Interviewer: The starting design is an 84-residue minibinder: SYRKELDKEEEDIDNPEFIKERQKLAANYAFYVLEKLDGKDTSEKKIKLFKKVIKALKKFLKNPSAEYFEKLIEAIKKFLKEFI

Its target is protein-arginine kinase from Candidatus Aerophobetes: MNLKEMANSTNQWLNGDGPEADIVFSSRVRLARNLRDFVFPPWAKSSVLKDVSEIVLDAVKRSNYFKDAYLINMSELSLKERRFLLERHLISVEFTEKGDYRFLVVQRGEIISLMINEEDHLRLQSILSGLQIMEAWRLCDRVDDELGEDLKYAFLPQLGYLTSCPTNTGTGMRASCMVHLPGLVATRKVGELVKNISQLGLVARGLYGEGTESQGDFFQISNQVTLGLREEEIVNNVERVTRQVVEQEKKAREVLLKRNETQLRDQVGRAYGILTNAHMISSREAIELLSKLRLGVSLHLLPNFNIGVLNELLFLIGPAQLQVMSKRDLNPLSRDELRAKIIREKLSL

Co-folded model of the target and the binder:
């Protein structure tokens, strides 16, 4: 599969046109499902995984939501190419490992995708720009209903959908929002926020960082509970809590602008200067500087920029993105040079 | 959705072949749960609930009946609630 063609197509959820998109990067719903008459993937022999893949791919062929979709046989990809898909939020870390009869189906635009023979037989997801987690669920649910007309899911009335990891049993749902919180980070309120979210039964985690830290002040807010609540209850909880986080971040950004406007303008201006002039830059430095530009766009300190350009750059700078797009294995120096070049070109308009 | 799948199950709830299929699915799922979580948590409460799933599964496999099936399902449900 030539992933460069996929990378050059429009990614519709990066464009920044969803509600609250200056703070909520994306809304995502993932549904885990297994087929009733088949051993679940961690325990299945290769022949079972083959049969499951044929059944699911046949249902996908009849689907209106997967017309003209990319069909990717994971066994045909190098590790670099599997990491390319991981960086684009299309697969899990588990799916970067080798396994039998693993397929990824990606709708053009990357709104809907389906992993086949991951930890569960099916992992279906939808991703939308901004704060629209209910819309992401409704879309995912419609696709799941269509597939479910042809597939017999492993389900027990008392337990719900049965999944390989018991923590997903019930709805099989993971509902999450990716948020950009430089205001709450700068005012040192993230620790309190994480604790408050945990007390409400959700989880908040930093993104892009090593260990427990974030890079660029990006975080993910997601549900924990899959048993005992229905899909709409889970989605409503994630939406409500994320909206509260959005309001807190807005207030923090106002405080920064009122108290520290000159310092903030200097930080944004320096970030712009480095990103438009650098001839080598690491992914870590690029993420941090792009985060400052993203905040600057939101606060109208950079009036000529579309936030979608900055969102796109956050993906394009990934090590696997650079190497797949250039069709080369790049050493770290060559990656840093290409990264800098792409950033200069995108920001020069 | 959960509701739509539940409605499908209600259409066949009394069919003997589907009752046997549900019982087989539950027993297989109990094995998956036991294997995934064996030794994963040292909480005294979780260990006690884990052992109850083992006991209910053994009773059901030795003498499959509607009563032992319901006890197996209840044991699994209680164990999973402690995990999530």
């Amino acid at each position: 599969m030539n992933l460069k063609e996929m990378a050059n197509s429009t990614n519709q959820w990066l464009n920044g046109d969803g509600p609250e998109a200056d703070i909520v990067f994306s809304s995502r719903v993932r549904l885990a499902r297994n087929l009733r008459d088949f051993v679940f993937p961690p325990w299945a022999k290769s022949s079972v995984l083959k049969d499951v893949s044929e059944i699911v791919l046949d249902a996908v062929k009849r689907s209106n939501y997967f017309k003209d979709a990319y069909l990717i046989n994971m066994s045909e990809l190098s590790l670099k190419e599997r990491r390319f898909l991981l960086e684009r939020h299309l697969i899990s870390v588990e799916f970067t490992e080798k396994g039998d009869y693993r397929f990824l189906v990606v709708q053009r635009g990357e709104i809907i995708s389906l992993m086949i023979n991951e930890e569960d037989h099916l992992r279906l997801q939808s991703i939308l720009s901004g704060l629209q987690i209910m819309e992401a669920w409704r879309l995912c649910d419609r696709v799941d209903d269509e597939l479910g007309e042809d597939l017999k899911y492993a389900f027990l009335p008392q337990l719900g959908y049965l999944t390989s990891c018991p923590t997903n049993t019930g709805t099989g749902m993971r509902a999450s929002c990716m948020v950009h919180l430089p205001g709450l980070v700068a005012t040192r309120k993230v620790g309190e926020l994480v604790k408050n979210i945990s007390q409400l039964g959700l989880v908040a985690r930093g993104l892009y960082g090593e260990g427990t830290e974030s890079q660029g002040d990006f975080f993910q807010i997601s549900n924990q509970v899959t048993l005992g609540l229905r899909e709409e209850e889970i989605v409503n909880n994630v939406e409500r809590v994320t909206r509260q986080v959005v309001e807190q971040e807005k207030k923090a950004r106002e405080v920064l602008l009122k108290r520290n406007e000159t310092q903030l303008r200097d930080q944004v201006g320096r970030a712009y200067g480095i990103l438009t002039n650098a001839h080598m830059i690491s992914s870590r430095e690029a993420i941090e500087l792009l985060s400052k530009l993203r905040l600057g766009v939101s606060l109208h300190l950079l009036p000529n920029f579309n936030i979608g350009v900055l969102n796109e750059l956050l993906f394009l700078i990934g090590p696997a993105q650079l190497q797949v797009m250039s069709k080369r294995d790049l050493n770290p120096l060559s990656r840093d040079e290409l990264r800098a070049k792409i950033i200069r070109e995108k920001l020069s308009l | 959705s959960y509701r739509k799948e539940l409605d499908k199950e209600e259409e066949d709830i009394d069919n003997p072949e589907f009752i046997k299929e549900r019982q087989k699915l539950a027993a297989n799922y109990a094995f998956y749960v036991l294997e995934k979580l064996d030794g994963k948590d040292t909480s005294e409460k979780k260990i006690k609930l884990f052992k109850k799933v083992i006991k209910a599964l053994k009773k059901f496999l030795k003498n499959p009946s509607a009563e032992y099936f319901e006890k197996l399902i209840e044991a699994i449900k209680k164990f999973l609630k402690e995990f999530i």

How does the binder sit?

Designer: Helix 1 lies against target Phe155 and Tyr161. Helix 2 crosses target Leu156, Leu162, Phe40 and Trp43, while helix 4 and the tail reach target Leu159 and Leu227. All structures and binding effects here are computed predictions, not measurements.

Interviewer: We compare each variant with the best design so far, the parent. What does L6V+E35W+K36H do?

Designer: Leu6 touches target Phe155 and Pro157, Glu35 hydrogen-bonds to target Trp43, and Lys36 forms a salt bridge with target Glu119. The variant ranks worse. His36 bonds to the target's Ser164 backbone, but that apparently cannot offset losing the original polar links and Leu6's reach to Pro157.

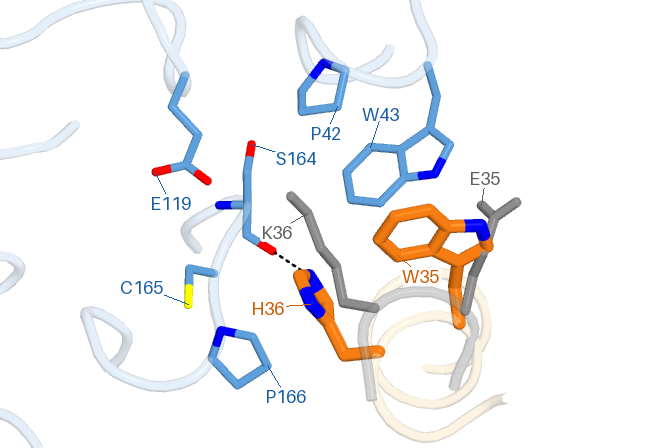
K36H and E35W near target Trp43 and Glu119, with old side chains gray, new ones orange and target residues blue. These views use one predicted model apiece and draw its polar contacts as dashes; a bond that most other predictions lack is treated as absent in the text.

Interviewer: And Y29I+L80I?

Designer: Tyr29 rests on target Leu159 and Leu162 and hydrogen-bonds to target Thr169, which Leu80 also touches. This ranks far worse. No reliable placement emerges, so contacts cannot explain why.

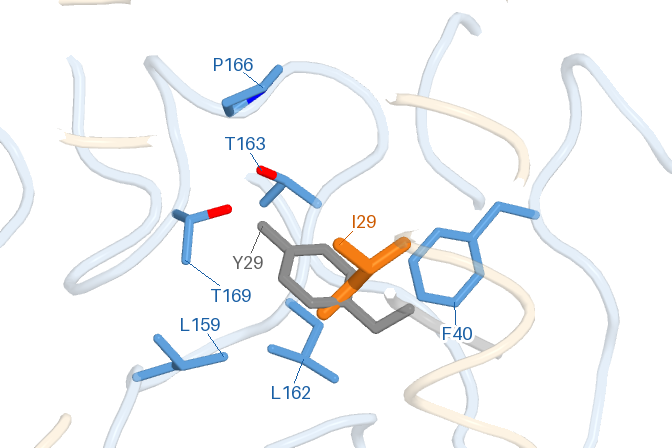
Y29I near target Leu159, Leu162 and Thr169.

Interviewer: What about E9D+I76Y?

Designer: Glu9 meets target Phe155 and Pro157, and Ile76 meets target Leu159. The pair is predicted to weaken binding greatly. The pose is uncertain, and either mutation could be responsible.

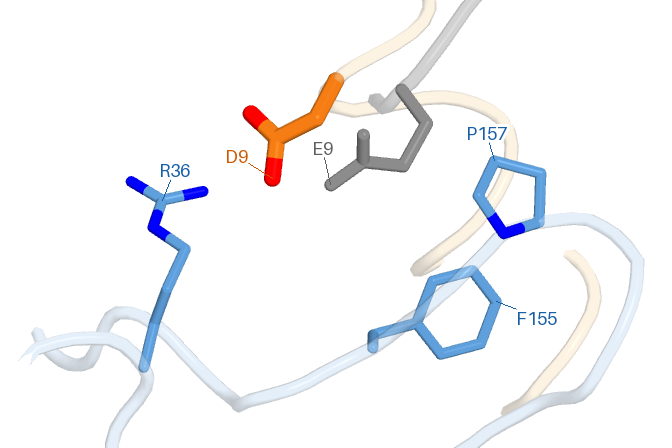
E9D near target Phe155 and Pro157.

Interviewer: S1Y+I73Y?

Designer: Ser1's backbone hydrogen-bonds to target Asp141, Asp145 and Tyr161, while Ile73 touches target Gln158. The variant ranks far worse. Tyrosine may be too bulky at either site, but no dependable pose confirms that.

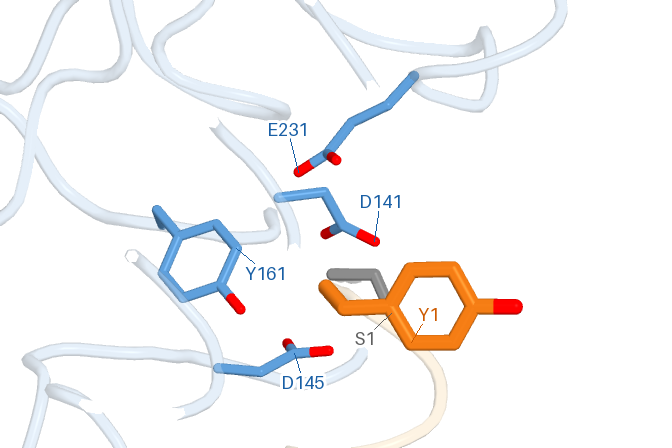
S1Y near target Asp141, Asp145 and Tyr161.

Interviewer: How does Y2Q+K4R+Y32N+K36Y fare?

Designer: Tyr2 bonds to the target backbone at Pro157 and Gly160, as Tyr32 does at Phe40. Lys4 touches target Asp145, and Lys36 pairs with target Glu119. These mutations are predicted to diminish binding. Arg4 gains a salt bridge to Asp145, probably outweighed by losing those backbone bonds and the Glu119 pairing.

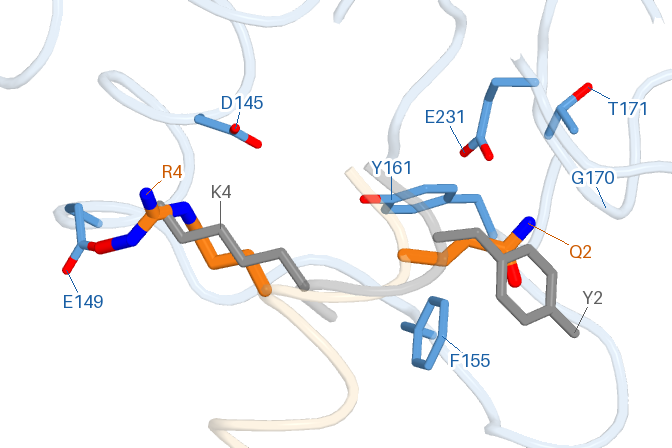
Y2Q and K4R near target Asp145, Phe155 and Tyr161.

Interviewer: And Y2N+Y29K+I76M+I84W?

Designer: Tyr2 lies on target Phe155, Tyr29 and Ile76 on target Leu159, and Ile84 on target Leu227. It ranks far worse, with no trustworthy pose. Putting lysine's charge against the target's leucines is one possible cause.

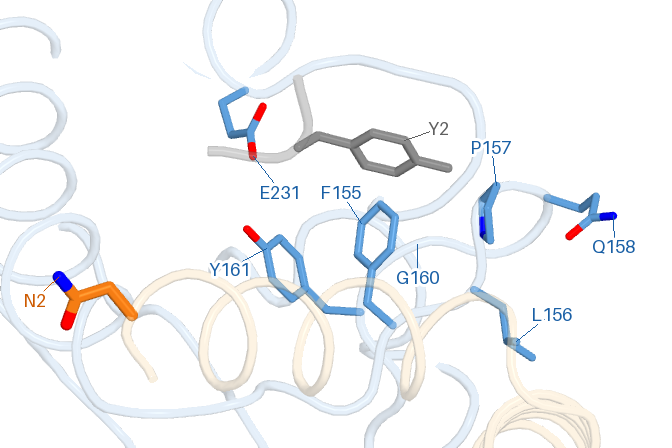
Y2N, overlaid on the parent's pose, near target Phe155 and Gly160.

Interviewer: E5V+K8H+E21W+I84M?

Designer: Glu5 lies against target Tyr153, Phe155 and Tyr161, and Lys8 bonds to the target's Gly148 backbone. Glu21 grazes target Arg36, and Ile84 contacts target Thr167 and Leu227. This set is predicted to diminish binding sharply. Its placement is too uncertain to suggest a cause.

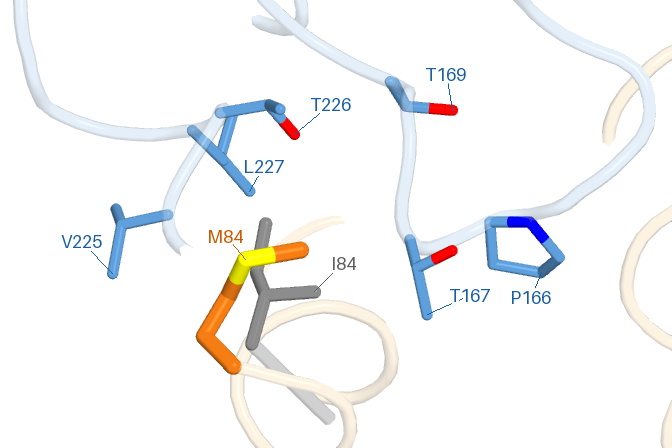
I84M near target Thr167 and Leu227.

Interviewer: What happens with L25W+K36M+L80I+K81V?

Designer: Leu25 nestles among target Ala154, Leu156 and Leu162, and Lys36 pairs with target Glu119. Leu80 touches target Leu227, which Lys81 only brushes. The variant ranks far worse. Ile80 keeps leucine's contacts, but Trp25 leaves the hydrophobic patch for target Arg36, and Met36 cannot form a salt bridge. Both losses plausibly matter.

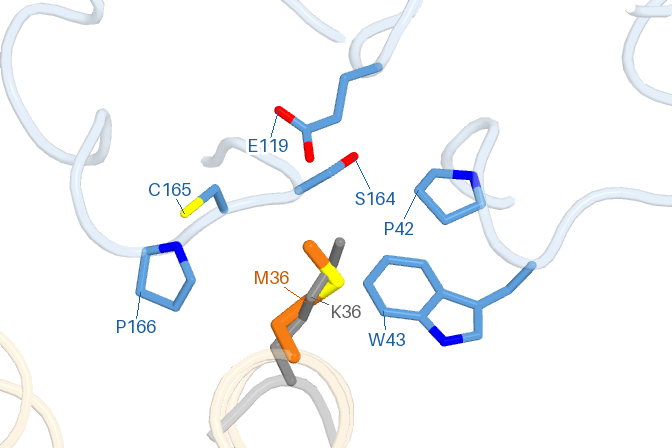
K36M near target Trp43, Glu119 and Pro166.

Interviewer: K4A+E35R+E70Q+F83S?

Designer: Lys4 contacts target Asp145 and Glu35 bonds to target Trp43, while Glu70 and Phe83 skim target Gln158 and Thr167, respectively. This ranks worse. Ala4 hardly reaches Asp145, Arg35 loses the hydrogen bond and Ser83 has no lasting contact, so small losses may add up.

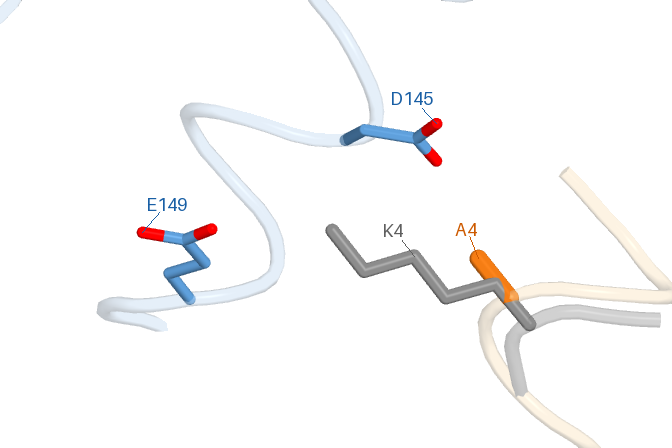
K4A near target Asp145 and Glu149.

Interviewer: And A26F+E35V?

Designer: Ala26 just reaches target Leu156, and Glu35 has its bond to target Trp43. The pair is predicted to weaken binding greatly. With no reliable pose, crowding by phenylalanine and valine's inability to make that bond are only guesses.

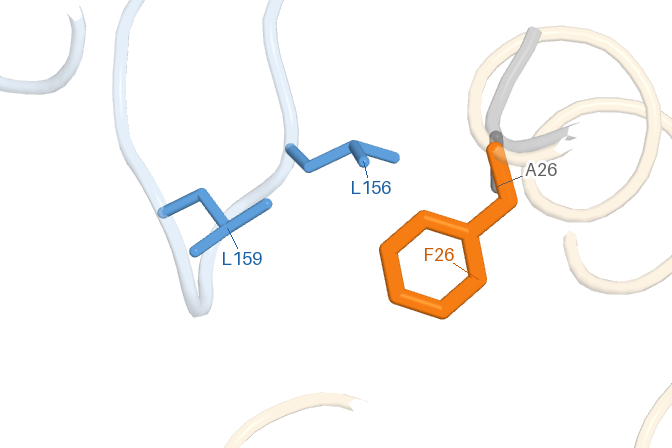
A26F near target Leu156 and Leu159.

Interviewer: What about Y2Q+I84Q?

Designer: Tyr2 contacts target Phe155, Pro157 and Gly160, and Ile84 leans on target Thr167 and Leu227. This variant ranks better and becomes the parent. Gln2 keeps Phe155 and bonds to the target's Leu229 backbone. Gln84 bonds to the target backbone at Pro166, Thr226 and Leu227, and to Thr226's side chain. Glutamine's amide seems suited to these loops' exposed backbone, though neither mutation is tested alone.

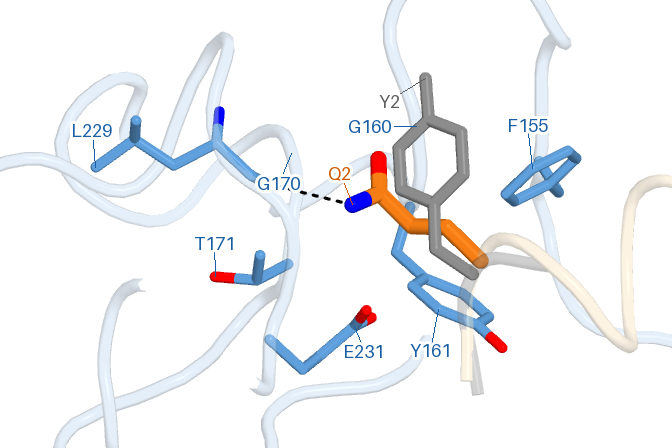
Y2Q near target Phe155, Leu229 and Glu231.

Interviewer: K4R+L6R+E9Q+K77R?

Designer: In this parent, Lys4 forms salt bridges with target Asp141 and Asp145, and Glu9 with target Arg36. Leu6 touches target Phe155 and Pro157, and Lys77 target Leu159. The set is predicted to boost binding and is carried forward. Arg4 retains the Asp145 bridge and Arg77 the Leu159 contact. Arg6 and Gln9 bond to the target backbone at Pro157 and Phe155, respectively, which may explain the gain, while binder Glu21 takes over the Arg36 pairing.

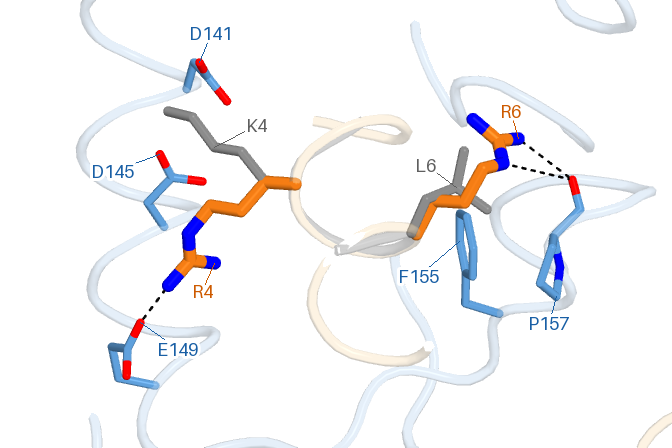
K4R and L6R near target Asp145, Phe155 and Pro157.

Interviewer: How does Q2E+R4N+I76F+R77Q compare?

Designer: Gln2 bonds to target Leu229, Arg4 pairs with target Asp145, and Ile76 and Arg77 touch target Leu159. It ranks worse. Gln77 adds a bond to the target's Gln158 backbone, but the Leu229 bond and Asp145 salt bridge disappear, likely at greater cost.

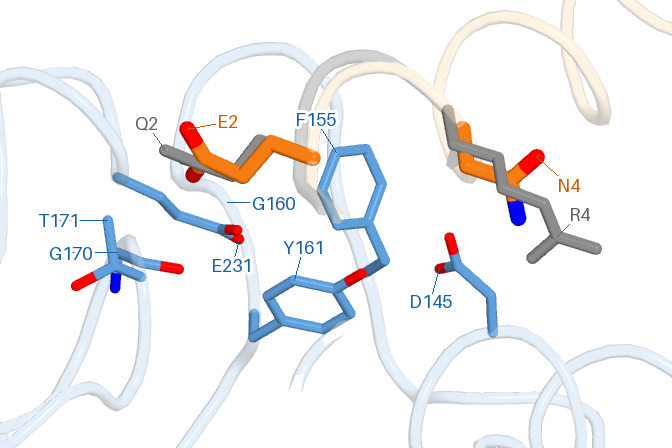
Q2E and R4N near target Asp145, Tyr161 and Glu231.

Interviewer: R4V+Y29H+K36R+E70D?

Designer: Arg4 pairs with target Asp145, and Tyr29 spans target Phe40, Leu159, Leu162 and Thr169. Lys36 touches target Trp43 and Pro166, and Glu70 bonds to target Gln158. The variant ranks far worse. Binder Arg36 pairs with target Glu119, but His29 keeps only Leu162, and the polar links at positions 4 and 70 vanish. Thinner hydrophobic coverage probably contributes.

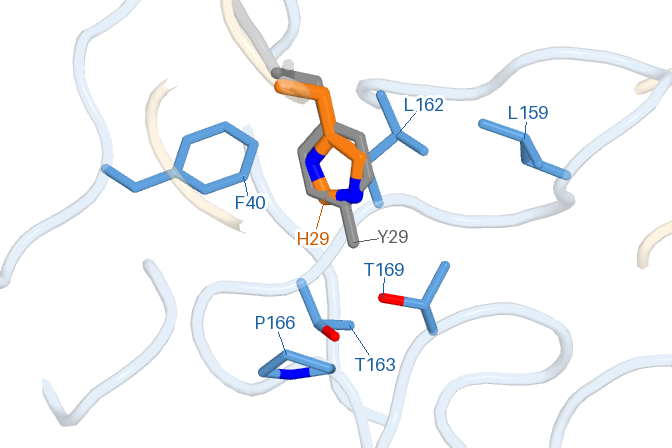
Y29H near target Leu159, Leu162 and Thr169.

Interviewer: And E21F+Q84S?

Designer: Glu21 pairs with target Arg36, and Gln84 bonds to the target loops around Pro166 and Thr226. These mutations are predicted to diminish binding sharply. Phe21 settles against target Arg36 and Phe40, the binder shifts, and Ser84 holds no stable contact. Serine may be too short to anchor the tail, or phenylalanine may displace the binder.

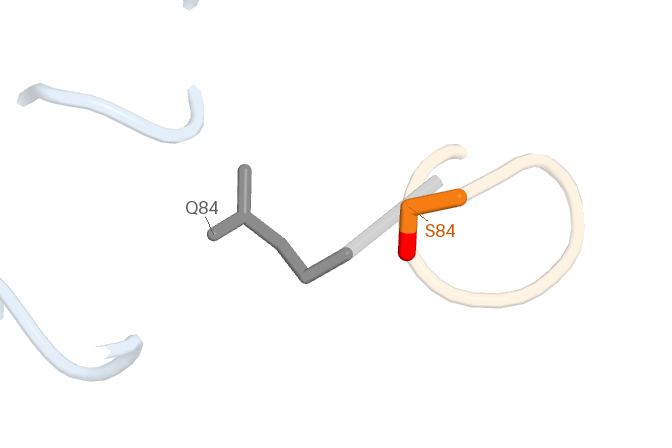
Q84S, with the parent overlaid on the new pose and no target residue near enough to draw.

Interviewer: Q9R+R22M+Y32I?

Designer: Gln9 bonds to target Phe155, Arg22 touches target Leu156 and Pro157, and Tyr32 lies against target Phe40 and Trp43. This ranks far worse and cannot be placed reliably. Losing the aromatic ring is a possible reason.

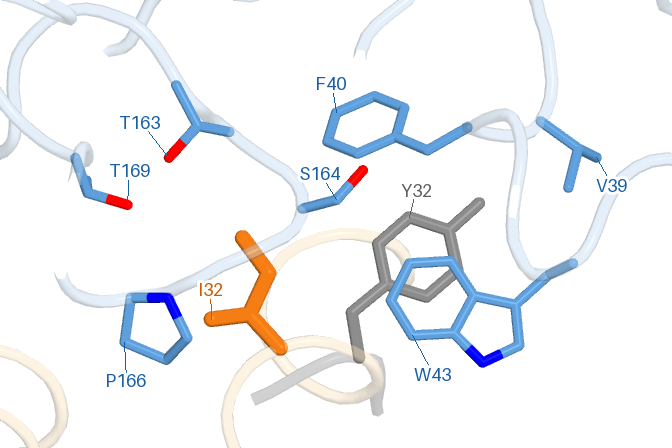
Y32I, overlaid on the parent's pose, near target Phe40 and Trp43.

Interviewer: What does R22N+A26G+Y29F do?

Designer: Arg22 rests on target Leu156, which Ala26 grazes, and Tyr29 covers target Leu159 and Leu162 while bonding to Thr169. The combination is predicted to strengthen binding and is kept. Asn22 hydrogen-bonds to target Arg36, Gly26 stays marginal, and binder Lys36 regains target Glu119. Phe29 still covers the leucines, suggesting the ring matters more than the hydroxyl.

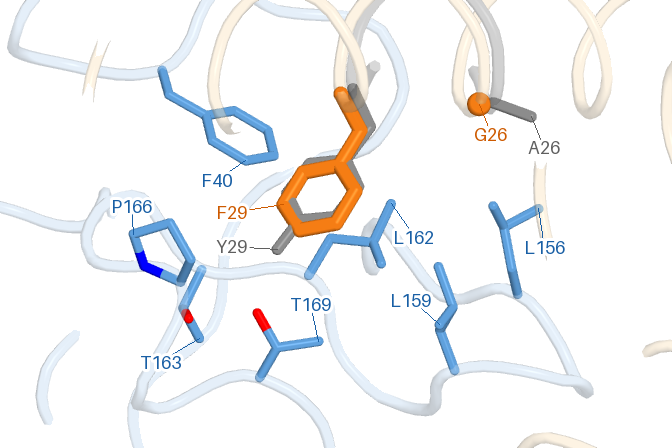
Y29F and A26G near target Leu156, Leu159 and Thr169.

Interviewer: Which design ranks best overall?

Designer: The one carrying Y2Q+K4R+L6R+E9Q+R22N+A26G+Y29F+K77R+I84Q. It ranks far better than the start, with a confidently predicted interface: SQRRERDKQEEDIDNPEFIKENQKLGANFAFYVLEKLDGKDTSEKKIKLFKKVIKALKKFLKNPSAEYFEKLIEAIRKFLKEFQ

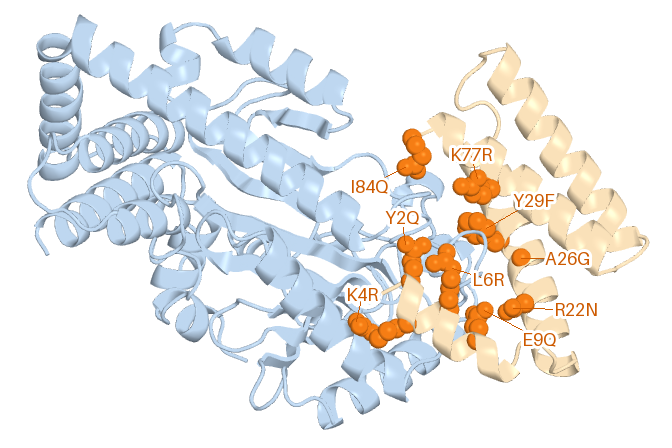
The final complex, with the target pale blue, the binder pale orange and mutated side chains as orange spheres.

Interviewer: What does this target want from a binder?

Designer: The predictions favor a hydrophobic center: binder Leu25, Phe29 and Ile76 over target Leu156, Leu159 and Leu162, with binder Tyr32 against target Phe40 and Trp43. Around it, they favor long polar side chains that reach target backbone, as Gln2, Arg6, Gln9 and Gln84 do. Positive charges at binder positions 4 and 36 suit target Asp145 and Glu119, while binder Asn22 and Glu35 offer hydrogen bonds to target Arg36 and Trp43.

They disfavor variants with large aromatics at binder positions 1, 21, 25, 26, 73 or 76, and those losing the six-membered ring at 29 or 32 or the glutamate at 35. Because every mutation comes with others, each preference remains an inference.